Side-chain replacements in a minibinder against xanthine dehydrogenase/oxidase

The target was the FAD-binding PCMH-type domain of bovine xanthine dehydrogenase/oxidase.

Target sequence: FEGERVTWIQASTLKELLDLKAQHPEAKLVVGNTEIGIEMKFKNQLFPMIICPAWIPELNAVEHGPEGISFGAACALSSVEKTLLEAVAKLPTQKTEVFRGVLEQLRWFAGKQVKSVASLGGNIITASPISDLNPVFMASGTKLTIVSRGTRRTVPMDHTFFPSYRKTLLGPEEILLSIEIPYSRE

Starting binder sequence: EEDEESFRRLYRFVRRNSGGDQGILDEFQELWEMFQGAEAMDDESWRRLMRRFTRLMRRVFRKLIRRLRRRQ

Here is the predicted structure of the unmutated complex.
Amino acid sequence: FEGERVTWIQASTLKELLDLKAQHPEAKLVVGNTEIGIEMKFKNQLFPMIICPAWIPELNAVEHGPEGISFGAACALSSVEKTLLEAVAKLPTQKTEVFRGVLEQLRWFAGKQVKSVASLGGNIITASPISDLNPVFMASGTKLTIVSRGTRRTVPMDHTFFPSYRKTLLGPEEILLSIEIPYSRE
Amino acid sequence: EEDEESFRRLYRFVRRNSGGDQGILDEFQELWEMFQGAEAMDDESWRRLMRRFTRLMRRVFRKLIRRLRRRQ
Repeated sequence: FEGERVTWIQASTLKELLDLKAQHPEAKLVVGNTEIGIEMKFKNQLFPMIICPAWIPELNAVEHGPEGISFGAACALSSVEKTLLEAVAKLPTQKTEVFRGVLEQLRWFAGKQVKSVASLGGNIITASPISDLNPVFMASGTKLTIVSRGTRRTVPMDHTFFPSYRKTLLGPEEILLSIEIPYSRE
Repeated sequence: EEDEESFRRLYRFVRRNSGGDQGILDEFQELWEMFQGAEAMDDESWRRLMRRFTRLMRRVFRKLIRRLRRRQ
């Protein structure tokens, strides 16, 4: 037994989260128990900090915009699936083709239990371009909103998002805020 | 390992949605072989691999979309 000194912080607001990431760029964000932050690396451990962002409204938001549906990074995959199914049922067929493609990949890569606890953002930041939803997001024109204290940028989910093996474009003070899954174009 | 499991899952998706196009399947297999050496790749080789992978997945996704259109 090793008396592990892991600091857990519940961030309640986006400002609070961004301030914490600026002060502690090494801190890991964890939603549920599915992110690498739970798997502490004892070899490199310097009393790691874990930030739990699950209650932050912006990270749980679902917004229907003019270009697509935007999901906060903490949204569970089951919530994404439910929202896309509802959109497919309500919107003209030609607008929902990308949504149906995402739903098809969800059927093959995630069971019901995984979808209820895994977050959309956690799924993306595993940084494996061949894993989970990353292939269909790269294929479909998905856009990512990335923020830090004082900056906000939107990047395409394409080959440039993975600059090297197991790396993403996210800087150490940056977090993934939201993911926009686009309507299909005619 | 994790990558092998992910590869098998993605291969099933690609195969299901390739319409039996052996060219897509052959290219996917070639990209997987390159991906196995990815940890040691320089940045230029990695970028070329990722561009090819993205193009292949876009081809597969377009075939999937065409199939979904025919069912409406």

All structures and effects on binding described here were predicted by computation, and none was measured.

The first design carried L10F in helix 1 of the binder and scored below the starting sequence, which remained the current lead. Leu10 had rested against the target's Ile130 and Pro135. The phenylalanine kept Pro135 but exchanged Ile130 for the polar Gln105, suggesting a loss of useful hydrophobic packing.

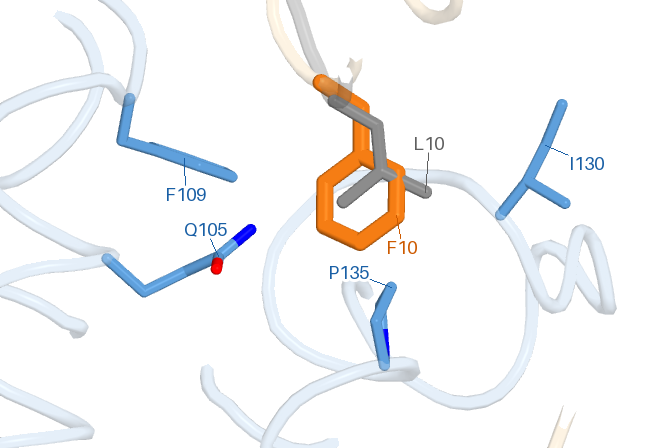
L10F, with the old side chain in gray, the new one in orange, and target residues Gln105, Phe109, Ile130 and Pro135 in blue. Dashes in these pictures mark polar contacts in a single prediction; the text counts only contacts that most of the models share.

R51T, in helix 3, scored level with the current lead and was not kept. Arg51 had lain against the target's His159, which the shorter threonine only grazed. The long, charged side chain therefore seemed dispensable.

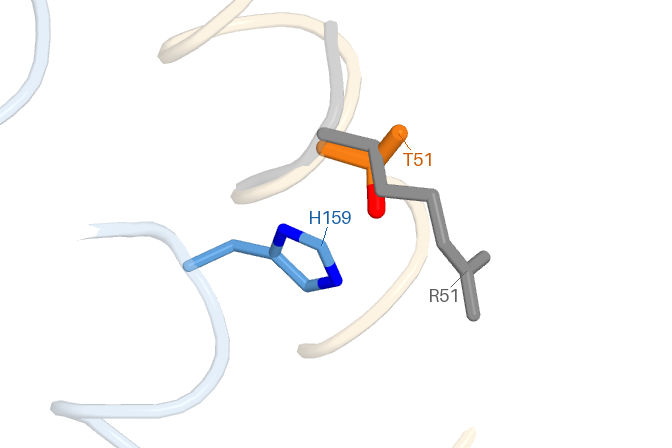
R51T beside target His159.

Near the end of the same helix, L68W made no appreciable difference and was set aside. Leucine had contacted the target's Arg100, and the broad indole ring extended to Gly101 and Glu104 as well. The binder's Phe61 meanwhile lost target Val98 and Ala139, so the local gain may have been offset.

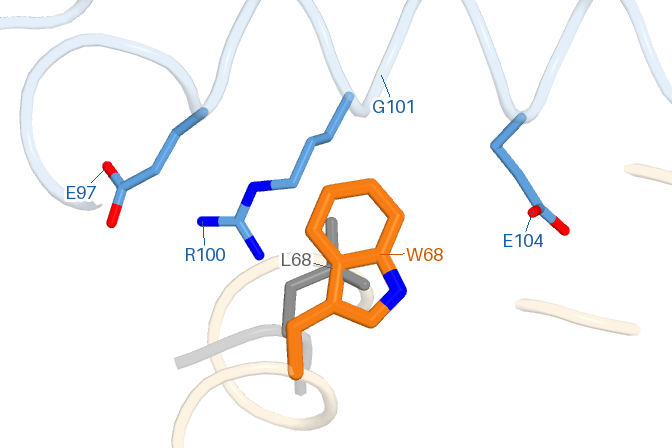
L68W with target Glu97, Arg100, Gly101 and Glu104.

The replacement D3F, at the start of helix 1, tied with the current lead and was not adopted. Asp3 had formed a hydrogen bond to the target's Tyr165 and a salt bridge with Arg166. Phenylalanine instead leaned on target Ser128, Ile130 and Tyr165, exchanging polar interactions for packing without evident benefit.

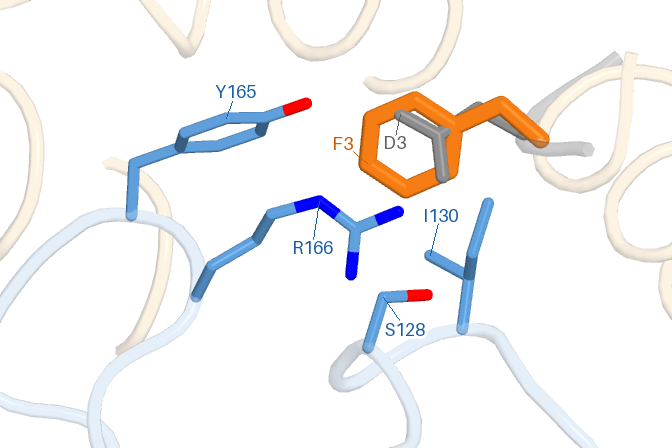
D3F among target Ser128, Ile130, Tyr165 and Arg166.

With R16I, further along helix 1, the score was about the same and the lead stood. Isoleucine preserved contact with the target's Trp108 but gave up a salt bridge to Glu104. It also removed a positive charge near target Arg107, so an attraction and a repulsion may have disappeared together.

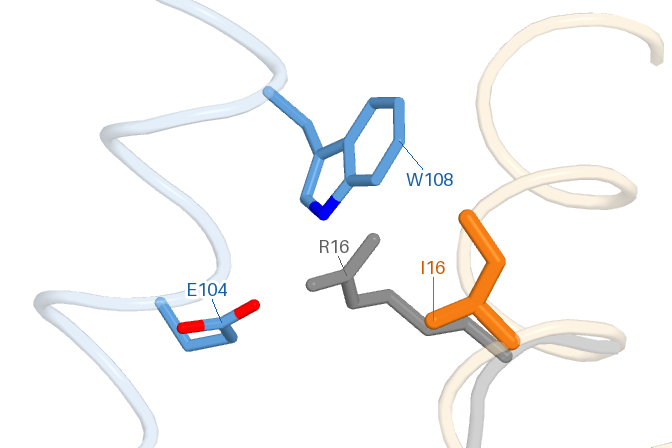
R16I near target Glu104 and Trp108.

D3T likewise scored on a par with the current lead and was dropped. Threonine lost the aspartate's links to target Tyr165 and Arg166 and formed no lasting contact of its own. Either those links mattered little, or new contacts, such as a hydrogen bond from the binder's Glu2 to target Ser128, compensated.

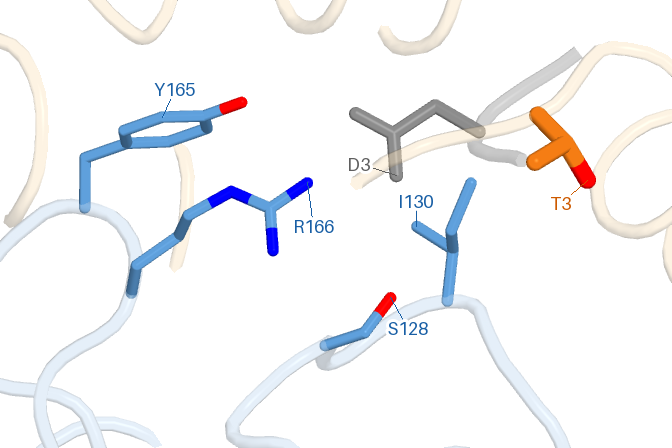
D3T with target Ser128, Ile130, Tyr165 and Arg166.

The design bearing R51I was slightly superior by the score and became the current lead. Like arginine, isoleucine lay against the target's His159, and no contacts changed elsewhere. A plausible reading is that its branched hydrocarbon offered the histidine ring a compact nonpolar surface, which the smaller, more polar threonine had not supplied.

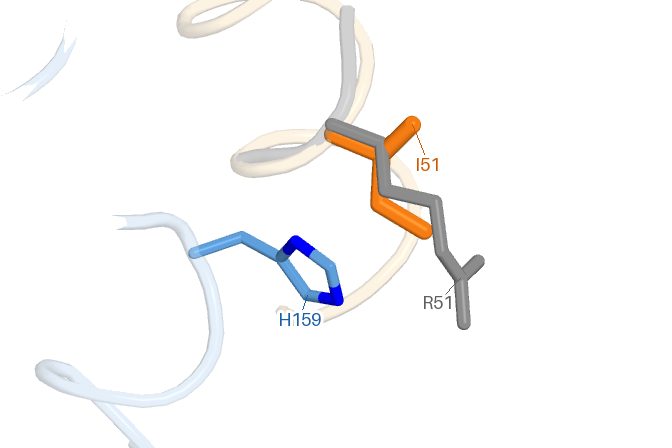
R51I beside target His159.

On this Ile51 background, R69Y in helix 3 left the score essentially unchanged and was not retained. Arg69 had lain along the target's Glu97 and formed a salt bridge with it, whereas tyrosine scarcely reached that residue. Gains elsewhere, including contacts from the binder's Arg12 and Phe13 to target Trp108, may have balanced the loss.

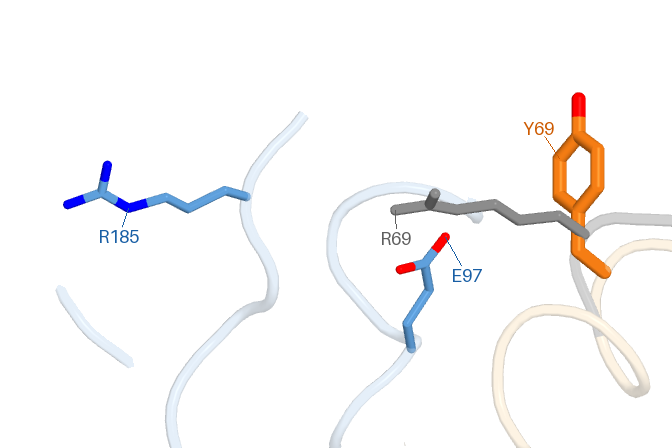
R69Y near target Glu97 and Arg185.

D42S, in the loop between helices 2 and 3, matched the current lead without displacing it. Neither aspartate nor serine had a persistent contact with the target, consistent with a position outside the interface.

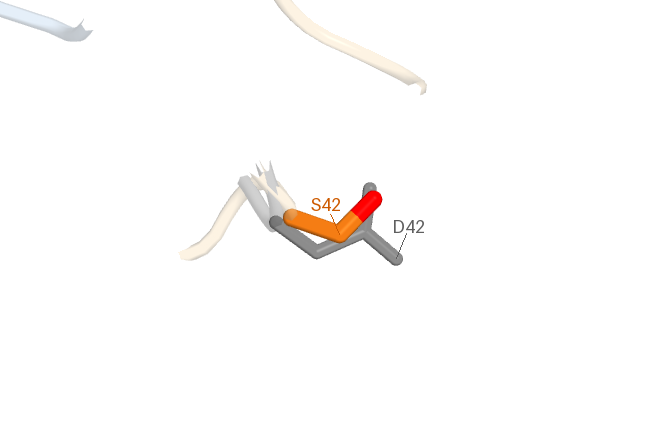
D42S, with no target residue near enough to be drawn.

The helix 3 replacement R67N was also neutral and was left behind. Arg67 had only brushed the target's Glu104, and the shorter asparagine made no steady contact. Opposite charges that hardly met probably had little to contribute.

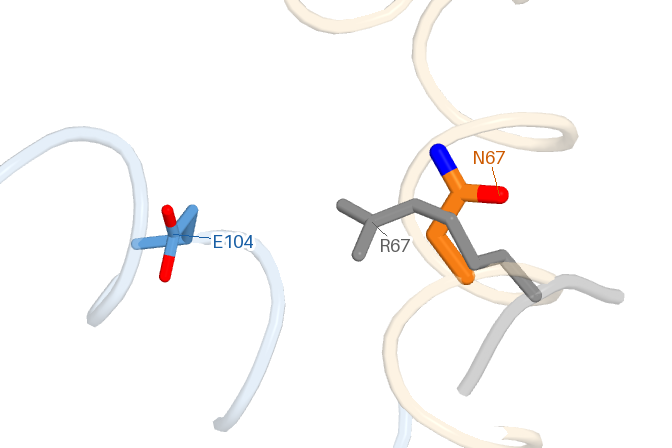
R67N and target Glu104.

R58M, in the middle of helix 3, scored alongside the current lead, which stayed in place. Both side chains touched the target's Ala139. Arginine can pack through the hydrocarbon portion of its side chain, and methionine apparently served equally well without the charge.

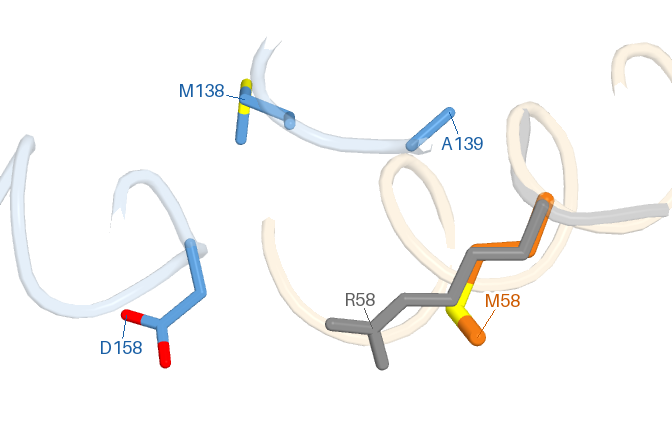
R58M with target Met138, Ala139 and Asp158.

L10F was then made in the lead containing Ile51, where it scored about the same and was not kept. This time the ring preserved leucine's contacts with target Ile130 and Pro135 and added Phe109, although the binder's Asp3 lost its polar links. Retaining Ile130 may explain the milder outcome, but in neither background did the larger side chain improve on leucine.

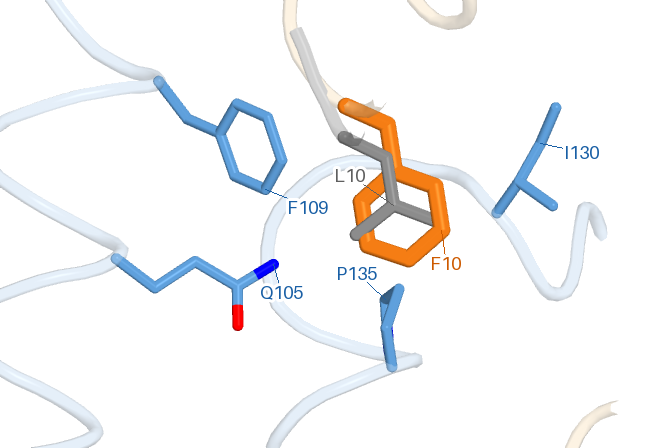
L10F among target Gln105, Phe109, Ile130 and Pro135.

R16D reversed a charge in helix 1; the score held steady and the lead was unchanged. Aspartate still met the target's Trp108, while both the salt bridge to Glu104 and the like-charge pairing with Arg107 vanished. Together with R16I, this suggested that a target patch bearing both charges had little net preference for either.

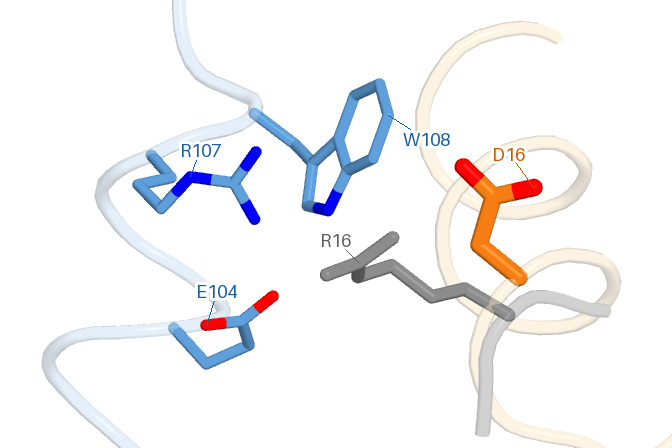
R16D near target Glu104, Arg107 and Trp108.

Combined with Ile51, D3F again scored level and was passed over. The ring traded the aspartate's bonds to target Tyr165 and Arg166 for contact with Ile130. The binder's Phe7 also reached Ile130 while Trp32 lost it, so packing appeared to be redistributed rather than improved.

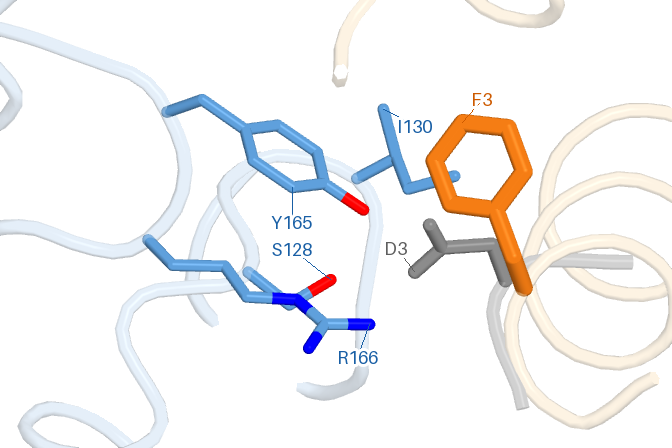
D3F with target Ser128, Ile130, Tyr165 and Arg166.

A38M, in helix 2, was slightly inferior by the score and was discarded. Methionine touched the target's Tyr165 just as alanine had, and the binder's Glu39 gained a hydrogen bond to it. However, binder Trp32 lost target Ile130, and binder Phe35 lost Pro129 and Tyr165. The added bulk may have eased helix 2 away from this surface.

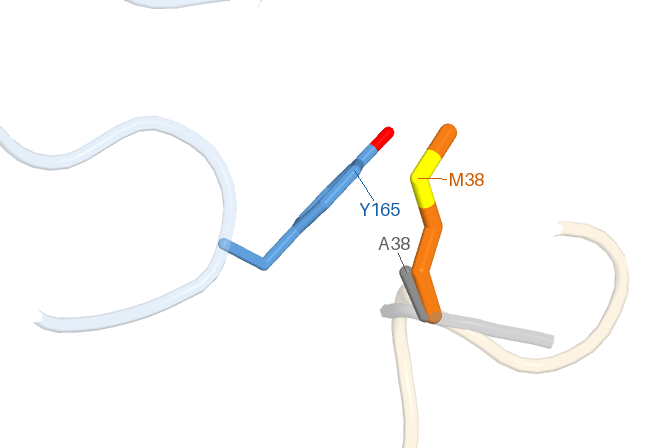
A38M beside target Tyr165.

In helix 3, F61L scored neither above nor below the current lead and was not carried forward. Phe61 had spanned the target's Val98, Gly101, Val136, Ala139 and Ser140, of which leucine kept only Ala139 and Ser140. The aromatic ring thus appeared less important than its broad footprint implied.

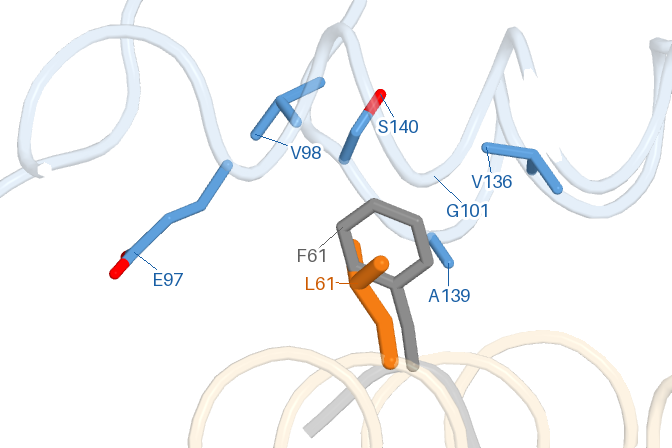
F61L among target Glu97, Val98, Gly101, Val136, Ala139 and Ser140.

At the same position, F61M scored above the current lead and took its place. Of the ring's target partners, methionine retained only Ala139, but contacts appeared elsewhere. The binder's Phe13 reached target Gly101, its Asn17 formed a hydrogen bond to target Glu104, and its Met57 met target Ala139. Because leucine had brought no benefit, removal of the ring alone was an unlikely explanation. The flexible, unbranched methionine may have let helices 1 and 3 settle more favorably against the target.

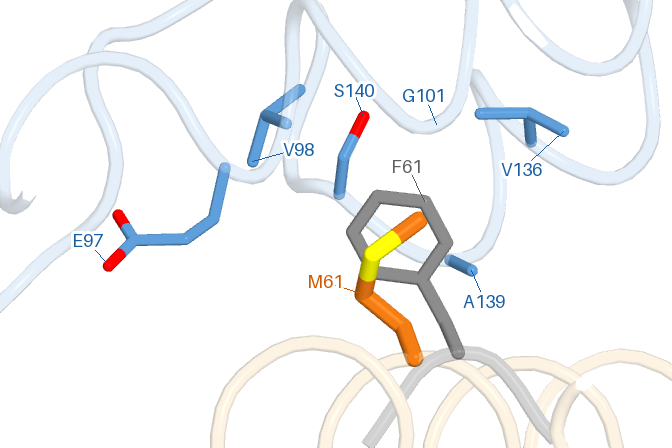
F61M among target Glu97, Val98, Gly101, Val136, Ala139 and Ser140.

L64M, one helical turn further on, was added to Ile51 and Met61 and proved slightly superior by the score, giving a new lead. In the preceding lead, Leu64 had touched the target's Glu97, and methionine kept that contact while extending to Gly101. Glycine leaves a shallow space on a helix surface that a longer, pliable side chain can cover, which may account for the gain. The binder's Gln72 also acquired a hydrogen bond to target Thr93, although its Arg9 lost a salt bridge with target Asp132.

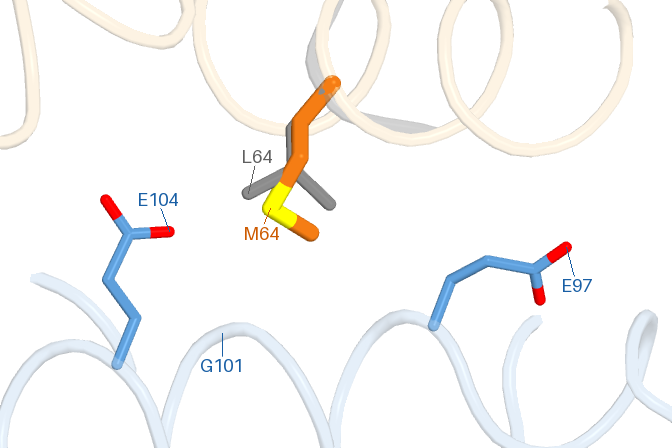
L64M with target Glu97, Gly101 and Glu104.

T54V, also in helix 3, scored about even with the current lead and was not adopted. Threonine had only skimmed the target's Met138, Asp158 and His159. Valine, with a methyl group in place of the hydroxyl, sat more firmly against Met138 and His159. Contacts along the binder's helix 1 were both gained and lost, and the closer packing brought no net advantage.

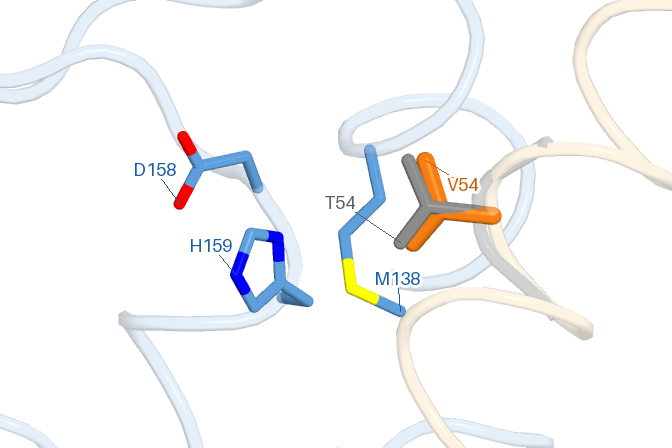
T54V near target Met138, Asp158 and His159.

The best design overall combined R51I, F61M and L64M. It scored far above the starting sequence, and its interface was predicted with confidence.

Final binder sequence: EEDEESFRRLYRFVRRNSGGDQGILDEFQELWEMFQGAEAMDDESWRRLMIRFTRLMRRVMRKMIRRLRRRQ

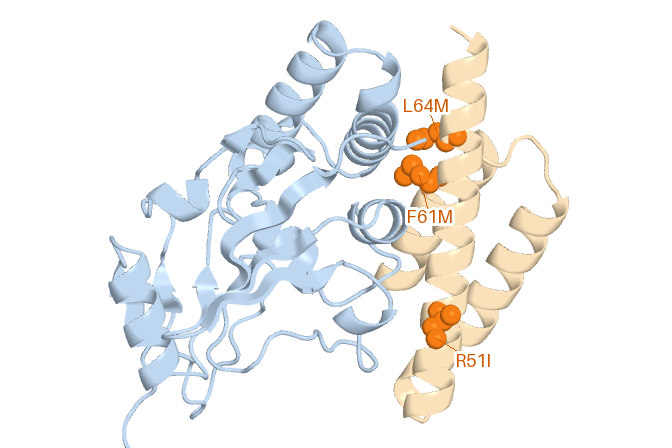
The final complex, with the target in pale blue, the binder in pale orange, and the side chains introduced by R51I, F61M and L64M as orange spheres.

For this target, the predictions favored a binder with a hydrophobic face over Pro129, Ile130, Pro135 and Tyr165. The binder's Leu10, Trp32, Phe35, Trp46, Met50, Phe53 and Met57 supplied that face, although only Leu10 among them was varied. Around it, binder Ser6 hydrogen-bonded to target Ser131, binder Phe13 and Asn17 engaged target Glu104, and binder Arg69 paired with target Glu97.

The predicted gains came from nonpolar side chains of suitable shape along helix 3: isoleucine at 51 against target His159, methionine at 61 beside target Ala139, and methionine at 64 over target Glu97 and Gly101. Binder positions 3, 16 and 69 tolerated the separate loss of their salt bridges, and positions 42, 58 and 67 did not appear to need their charges. The predictions argued against extra bulk at binder position 38, where alanine was slightly preferred, and against phenylalanine at position 10, which at best equalled leucine.